The target is a DUF1934 domain-containing protein from Streptococcus.

Target sequence: MKLQLTNHIRFGDETEIIQEIHDCEWREKGGYQYLIYQNTDKEKVVIKYNETELTMSRFSNPQSIMKFFAGKKVLIALPTPMGVQQFLTDTSHYHLDCSCQKLDLHYHLLQAQTEMLFASYHLELSWD

Starting minibinder: MRAYRRLKRRLIRRLRRVERRTKRSGAARKLLEMAENAKGNPSVLIKVYILAYLIYGVSIDFD

Co-folded model of the target and the binder:
């Protein structure tokens, strides 16, 4: 099974488009679906999702976790070598099409204390 | 050893690799410029790290 991730990122005056294709495993457990793959740094990544939420866990050292809820802001904490940084994921669009095996996720990443815009993301997942 | 200098060195090294891989994309060049010009400011360097992490998947293992 192949997972394609396409990410359109905007920060400041810059834009970037990143596309990745990985071998992945698909599983279902407890009302959630999972896409499990290894990134280019050979770190395990687990995408846990359903119709309203998605969690991306990256098993780096230390581990990082990104959480998203459709139409809501979610507090997350990202570790850095100089301390943990807090952000909000503000998800404006979340669309899961199980029959087409596609998921679209649009969010702003906001600084937690000020809610100032850090970056904007359109993430598109397609598997198989 | 200062955590700032260590992070800056490792981040610049990773961003130079990203810049080559992306054939000098404007975003990758901007992040590299920001890291090189951080002037001892940890907030700037942390911002560059988070952007590099989220855009390009760059992560740096903690010591």
């Amino acid at each position: 099974m192949k997972l394609q991730l396409t990410n359109h990122i905007r920060f400041g005056d810059e834009t970037e488009i990143i596309q990745e294709i990985h071998d992945c495993e698909w599983r279902e457990k407890g009302g959630y679906q999972y896409l499990i793959y290894q990134n280019t740094d050979k770190e395990k990544v687990v995408i846990k999702y359903n119709e309203t939420e998605l969690t991306m866990s990256r098993f780096s050292n230390p581990q990082s976790i990104m959480k998203f809820f459709a139409g809501k802001k979610v507090l997350i904490a990202l570790p850095t070598p100089m301390g943990v940084q807090q952000f909000l994921t503000d998800t404006s669009h979340y669309h899961l099409d199980c029959s087409c095996q596609k998921l679209d996720l649009h969010y702003h990443l906001l600084q937690a204390q000020t809610e100032m815009l850090f970056a904007s993301y359109h993430l598109e997942l397609s598997w198989d | 050893m200062r955590a700032y200098r260590r992070l800056k060195r490792r981040l610049i090294r990773r961003l130079r690799r990203v810049e080559r891989r992306t054939k000098r994309s404007g975003a990758a060049r901007k992040l590299l410029e920001m890291a090189e010009n951080a002037k001892g400011n940890p907030s700037v360097l942390i911002k560059v790290y988070i952007l590099a992490y989220l855009i390009y998947g760059v992560s740096i293992d903690f010591d």

The structures here are computed rather than measured, and every verdict on binding is a prediction drawn from the modelled interface.

What happens when the binder takes R14W in helix 1 and Y56W in helix 3?

Result: Predicted affinity falls. Binder Arg14 loses its salt bridge to target Asp41. Binder Tyr56 hydrogen-bonds to target Glu16 and rests against Ile18, whereas tryptophan only grazes both. Either lost polar contact could matter, and the starting design remains the current lead.

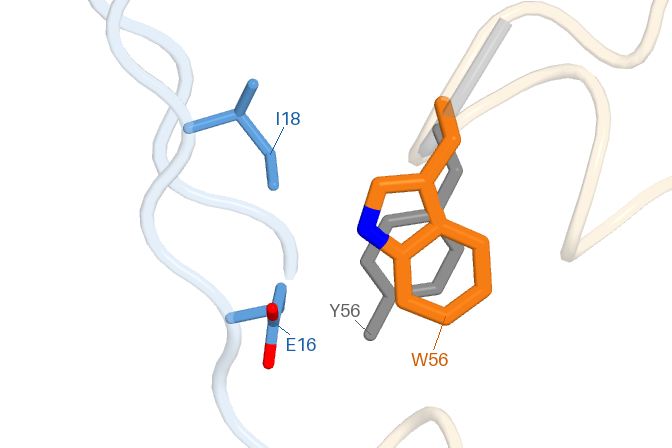
Y56W is shown with the old side chain gray, the new one orange, and target Glu16 and Ile18 blue. In every panel, a dashed line is a polar contact in that particular model; the discussion ignores those that don't recur across predictions.

How does the binder respond to L45P in helix 3?

Result: The mutant is less likely to bind, by the model. Binder Leu45 only brushes target Met82, but with proline both this contact and that of binder Pro42 with Met82 disappear. Proline probably distorts the helix.

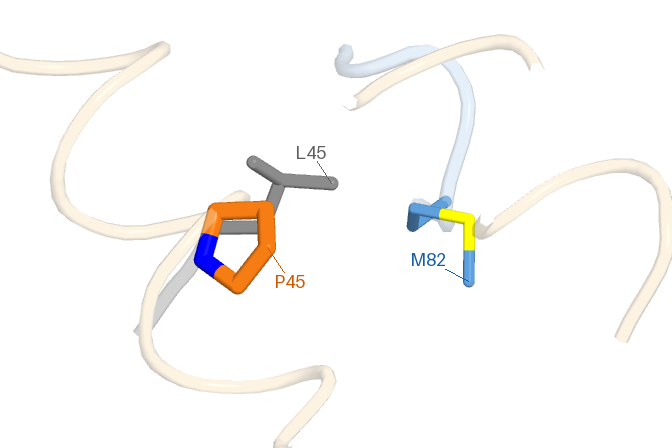
L45P is shown near target Met82.

What comes of pairing I50A and Y53L in helix 3?

Result: Predicted affinity drops. Binder Ile50 reaches target Leu78, Thr80, Phe87 and Phe118, while alanine keeps only the phenylalanines. Leucine at 53 cannot make the tyrosine's hydrogen bond to target Ser64. Thinner packing and the missing bond may both contribute.

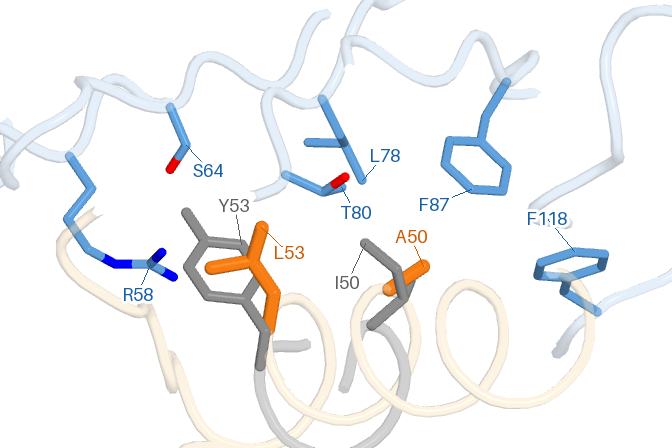
I50A and Y53L appear among target Arg58, Ser64, Leu78, Thr80, Phe87 and Phe118.

What does D61N do in the binder's tail loop?

Result: Predicted affinity is about the same, so the swap is not kept. It removes a negative charge near target Glu43, and the new amide just skims target Asn61. That repulsion seems to cost little.

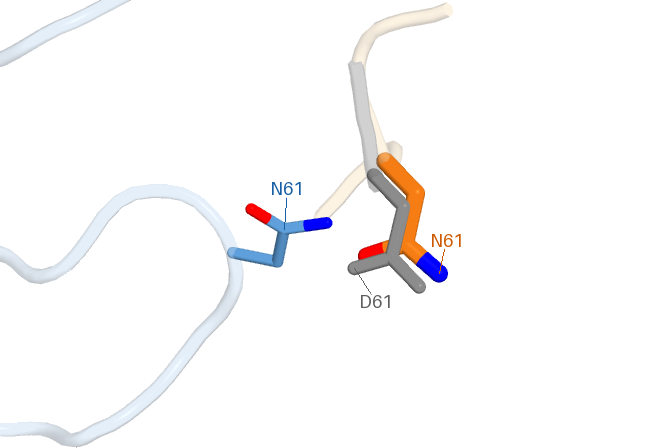
D61N is shown beside target Asn61.

How does a mutant with L54M in helix 3 and F62I in the tail fare?

Result: By the model, it is about as likely to bind as the current lead, which stays. Methionine keeps target Met66 and Tyr121 but loses Leu78. Isoleucine preserves the backbone hydrogen bond to target Asn61 and the packing against Pro62 and Pro79 to Pro81, suggesting that an aromatic ring is dispensable here.

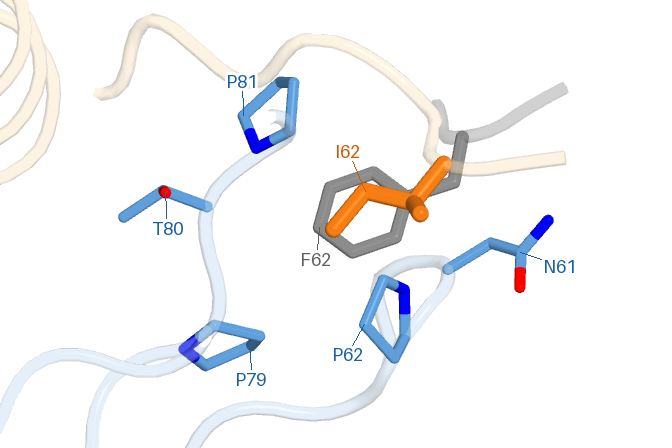
F62I is shown with target Asn61, Pro62, Pro79, Thr80 and Pro81.

What follows from L31W in helix 2 with F62H in the tail?

Result: Predicted affinity falls sharply. In the current lead, binder Leu31 meets target Phe11, and binder Phe62 lies against a proline-rich patch. The mutant cannot be placed reliably on the target, so contacts cannot explain the fall or single out a swap.

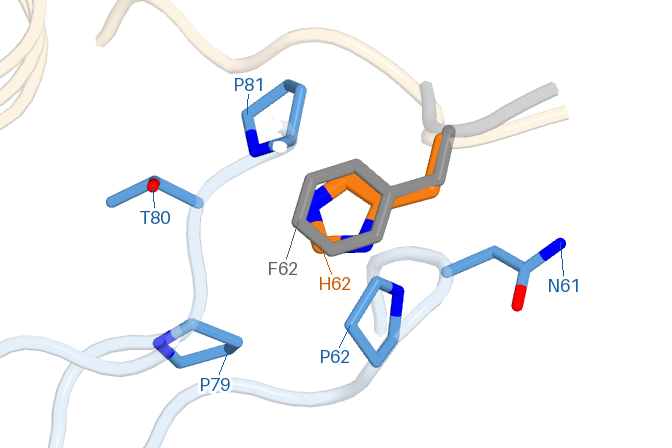
F62H is drawn with target Asn61, Pro62, Pro79, Thr80 and Pro81.

And L31E in helix 2 with I46F in helix 3?

Result: The model makes this mutant far less likely to bind, and its position on the target is uncertain. A charge beside target Phe11 could be costly, as could a bulky ring where binder Ile46 meets target Met82 and Gln85, but both ideas are conjecture.

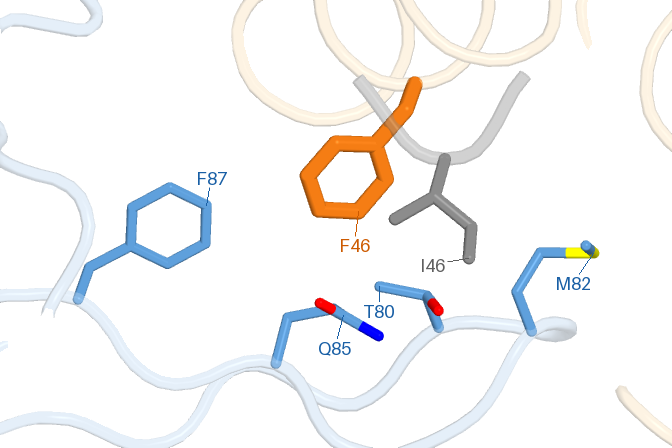
I46F is drawn with target Thr80, Met82, Gln85 and Phe87.

What is the effect of L7W in helix 1 and F62W in the tail?

Result: Predicted affinity declines. Binder Leu7 touches target Pro81 and Met82, but tryptophan keeps only Pro81. Binder Trp62 retains its packing yet loses the backbone hydrogen bond to target Asn61. The larger rings may fit these target loops less well.

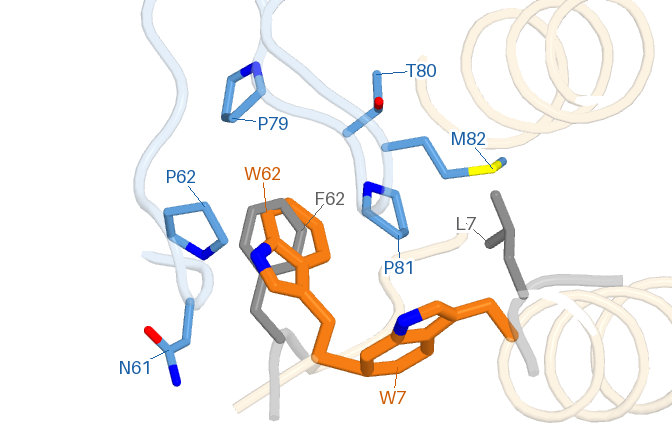
F62W and L7W appear with target Asn61, Pro62 and Pro79 to Met82.

What about R24H, in the loop before helix 2, together with K30R in that helix?

Result: Predicted affinity rises, and this mutant becomes the current lead. Position 24 has no lasting target contact before or after, and arginine at 30 lies against target Glu14 as lysine does. The contacts do not explain the gain, and neither swap can be credited alone.

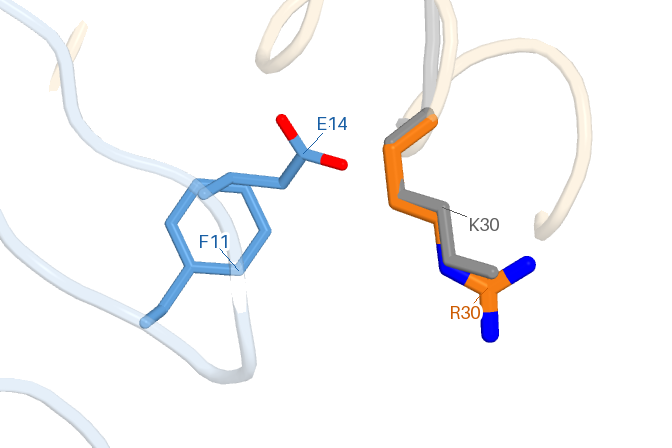
K30R is shown with target Phe11 and Glu14.

With those swaps carried forward, what does L54T do in helix 3?

Result: Predicted affinity rises greatly, and the swap joins the current lead. Threonine keeps leucine's contacts with target Met66 and Tyr121, gives up Leu78, and adds a hydrogen bond to Tyr121. Methionine, in the earlier paired swap, has the same packing partners without that bond or a gain, so the hydroxyl is a plausible cause. Binder Arg30 and Ile60 also pick up target Phe11 and Pro81, respectively.

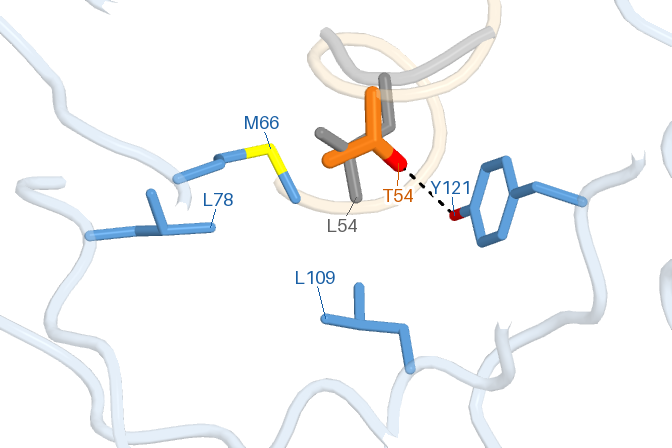
L54T appears among target Met66, Leu78, Leu109 and Tyr121.

How does the neighbouring swap I55M fare?

Result: Binding becomes less likely, by the model. Methionine keeps isoleucine's contact with target Ile9 and adds Phe11, but packing is lost elsewhere, at target Glu14, Ser64 and Pro81, and binder Asp61 sits near the like charge of target Glu43. The longer side chain may shift how the binder sits.

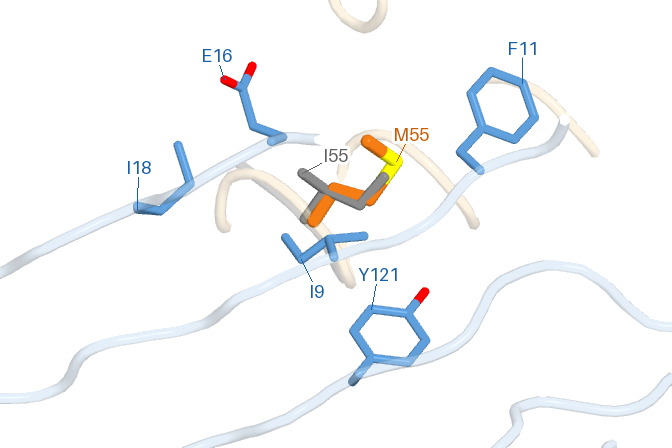
I55M is shown with target Ile9, Phe11, Glu16, Ile18 and Tyr121.

What does Y49S do in helix 3?

Result: Predicted affinity falls. Binder Tyr49 covers target Thr80 and Pro81, whereas serine hardly reaches Thr80. Binder Ser59 also loses its hydrogen bond to target Glu43. The broad ring probably helps seat the helix against this target loop.

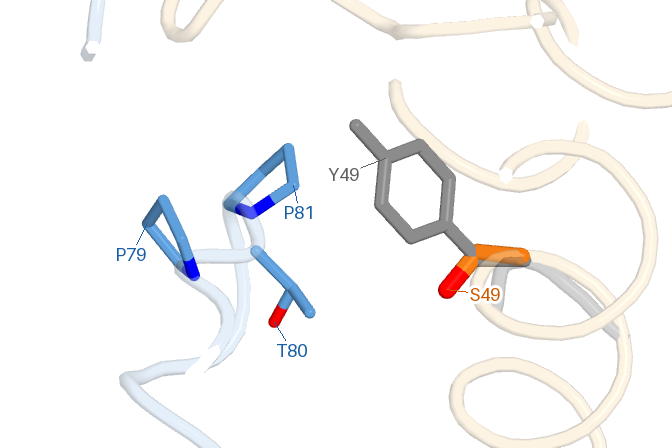
Y49S is shown beside target Pro79, Thr80 and Pro81.

Back in the tail, how does D61T compare?

Result: Predicted affinity holds roughly level, and the current lead stays. Aspartate and threonine both merely graze target Asn61. The binder's salt bridge to target Asp41 and hydrogen bond to Glu43 vanish at no clear cost.

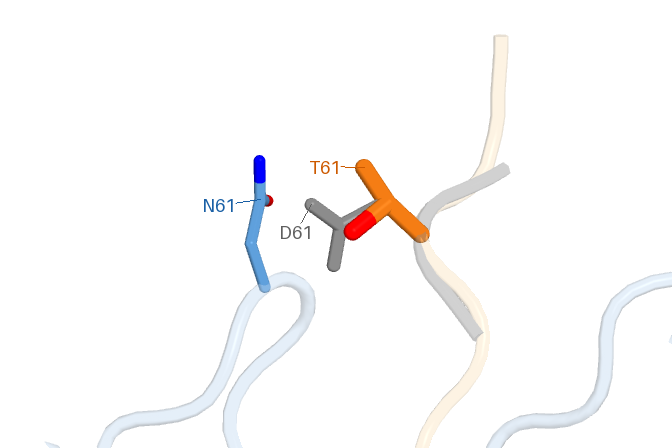
D61T is drawn near target Asn61.

What happens with I46V in helix 3?

Result: The modelled chance of binding hardly moves, and isoleucine is retained. Valine still meets target Met82 and Gln85, so a smaller branched side chain seems sufficient, although packing at target Glu14 and Pro81 thins elsewhere.

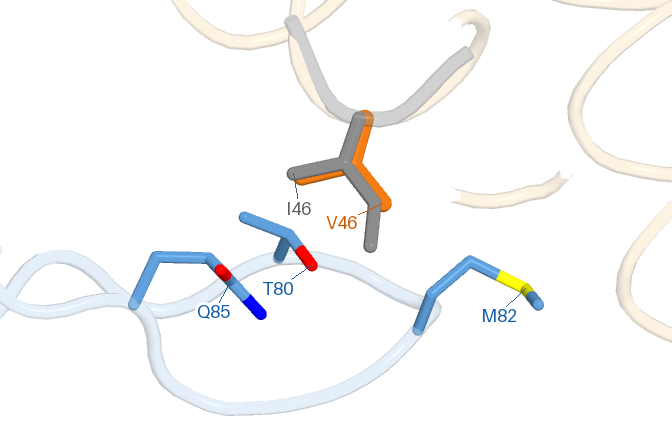
I46V appears with target Thr80, Met82 and Gln85.

How does the tail take S59D?

Result: Predicted affinity is essentially unchanged, and the swap is left behind. Binder Ser59 hydrogen-bonds to target Glu43 and Arg58, while aspartate loses both bonds and puts a like charge near Glu43. The contacts would suggest a penalty, so perhaps these polar links contribute little.

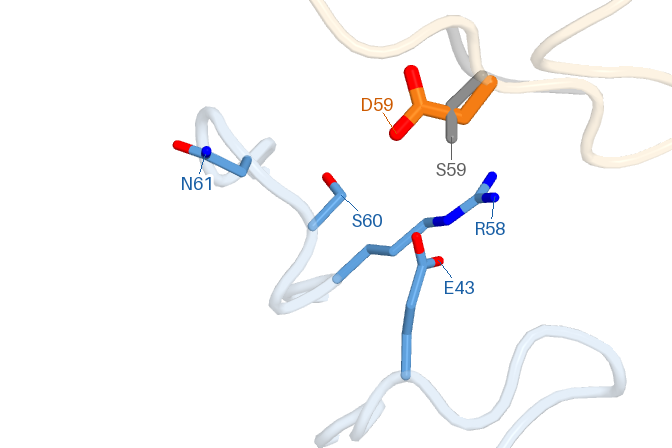
S59D is shown with target Glu43, Arg58, Ser60 and Asn61.

What comes of L7K in helix 1 with L51F in helix 3?

Result: Predicted affinity drops steeply. Lysine gains a hydrogen bond to the backbone of target Pro81 but loses leucine's contact with Met82. Binder Phe51 meets target Phe11 and Phe118 as leucine does, while binder Arg30 leaves Phe11. Lost nonpolar packing at 7 or crowding at 51 could be responsible.

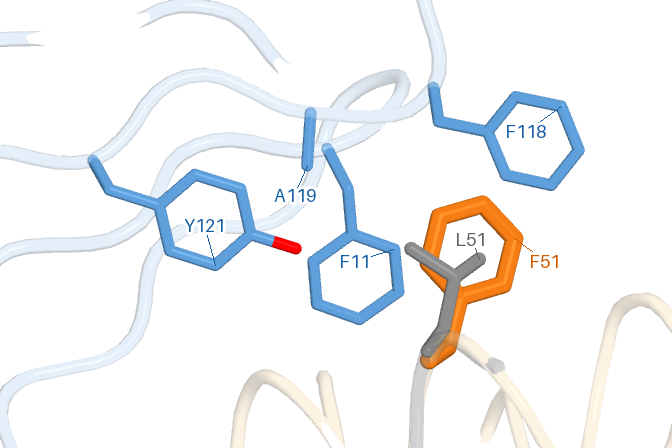
L51F appears among target Phe11, Phe118, Ala119 and Tyr121.

What if M34K in helix 2 accompanies I55M in helix 3?

Result: This mutant is much less likely to bind, by the model. Binder Met55 extends beyond target Ile9 to Phe11, Glu16 and Ile18, and new salt bridges form to target Asp41 and Glu14. However, position 34 loses its faint touch on target Phe11, and binder Arg30 and Leu31 leave that ring too. Since I55M alone costs less, lysine probably adds to the damage, perhaps by disturbing this nonpolar cluster.

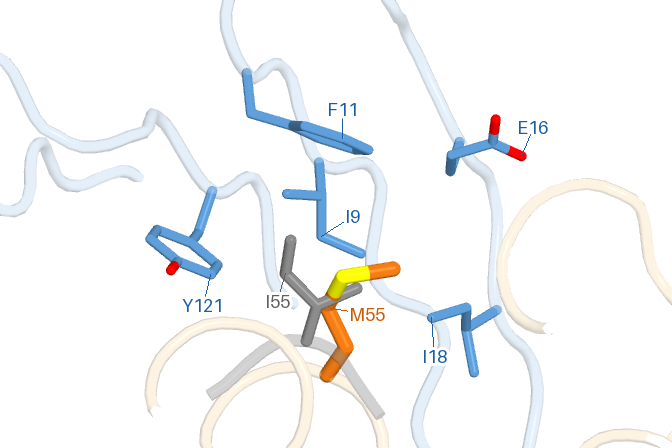
I55M is drawn among target Ile9, Phe11, Glu16, Ile18 and Tyr121.

The best design overall carries R24H, K30R and L54T, with a confidently modelled interface and predicted affinity far above the start.

Final sequence: MRAYRRLKRRLIRRLRRVERRTKHSGAARRLLEMAENAKGNPSVLIKVYILAYTIYGVSIDFD

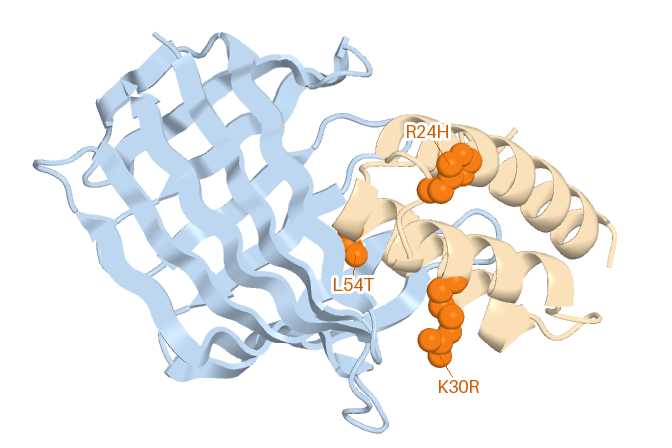
The final complex shows the target in pale blue, the binder in pale orange and the changed side chains as orange spheres.

The predictions favor a binder whose helix 3 carries the interface, with branched nonpolar residues at 46, 50, 51 and 55 facing target Met82, Phe87, Phe118, Phe11 and Ile9. They favor tyrosines at 49, 53 and 56 and, most clearly, a threonine at 54 that can hydrogen-bond to target Tyr121. Binder Leu7 and Leu31 cover the nonpolar edges, and His24 and Arg30 are favored as a pair. The evidence at 7, 31, 50, 51, 53 and 56 likewise comes only from combined swaps.

Tail positions 59 and 61 tolerate the polar swaps tried. The model disfavors proline at 45, trimming Tyr49 to serine, methionine at 55, and mutants that put charges or larger rings beside target Phe11 and Met82, even when they gain new contacts.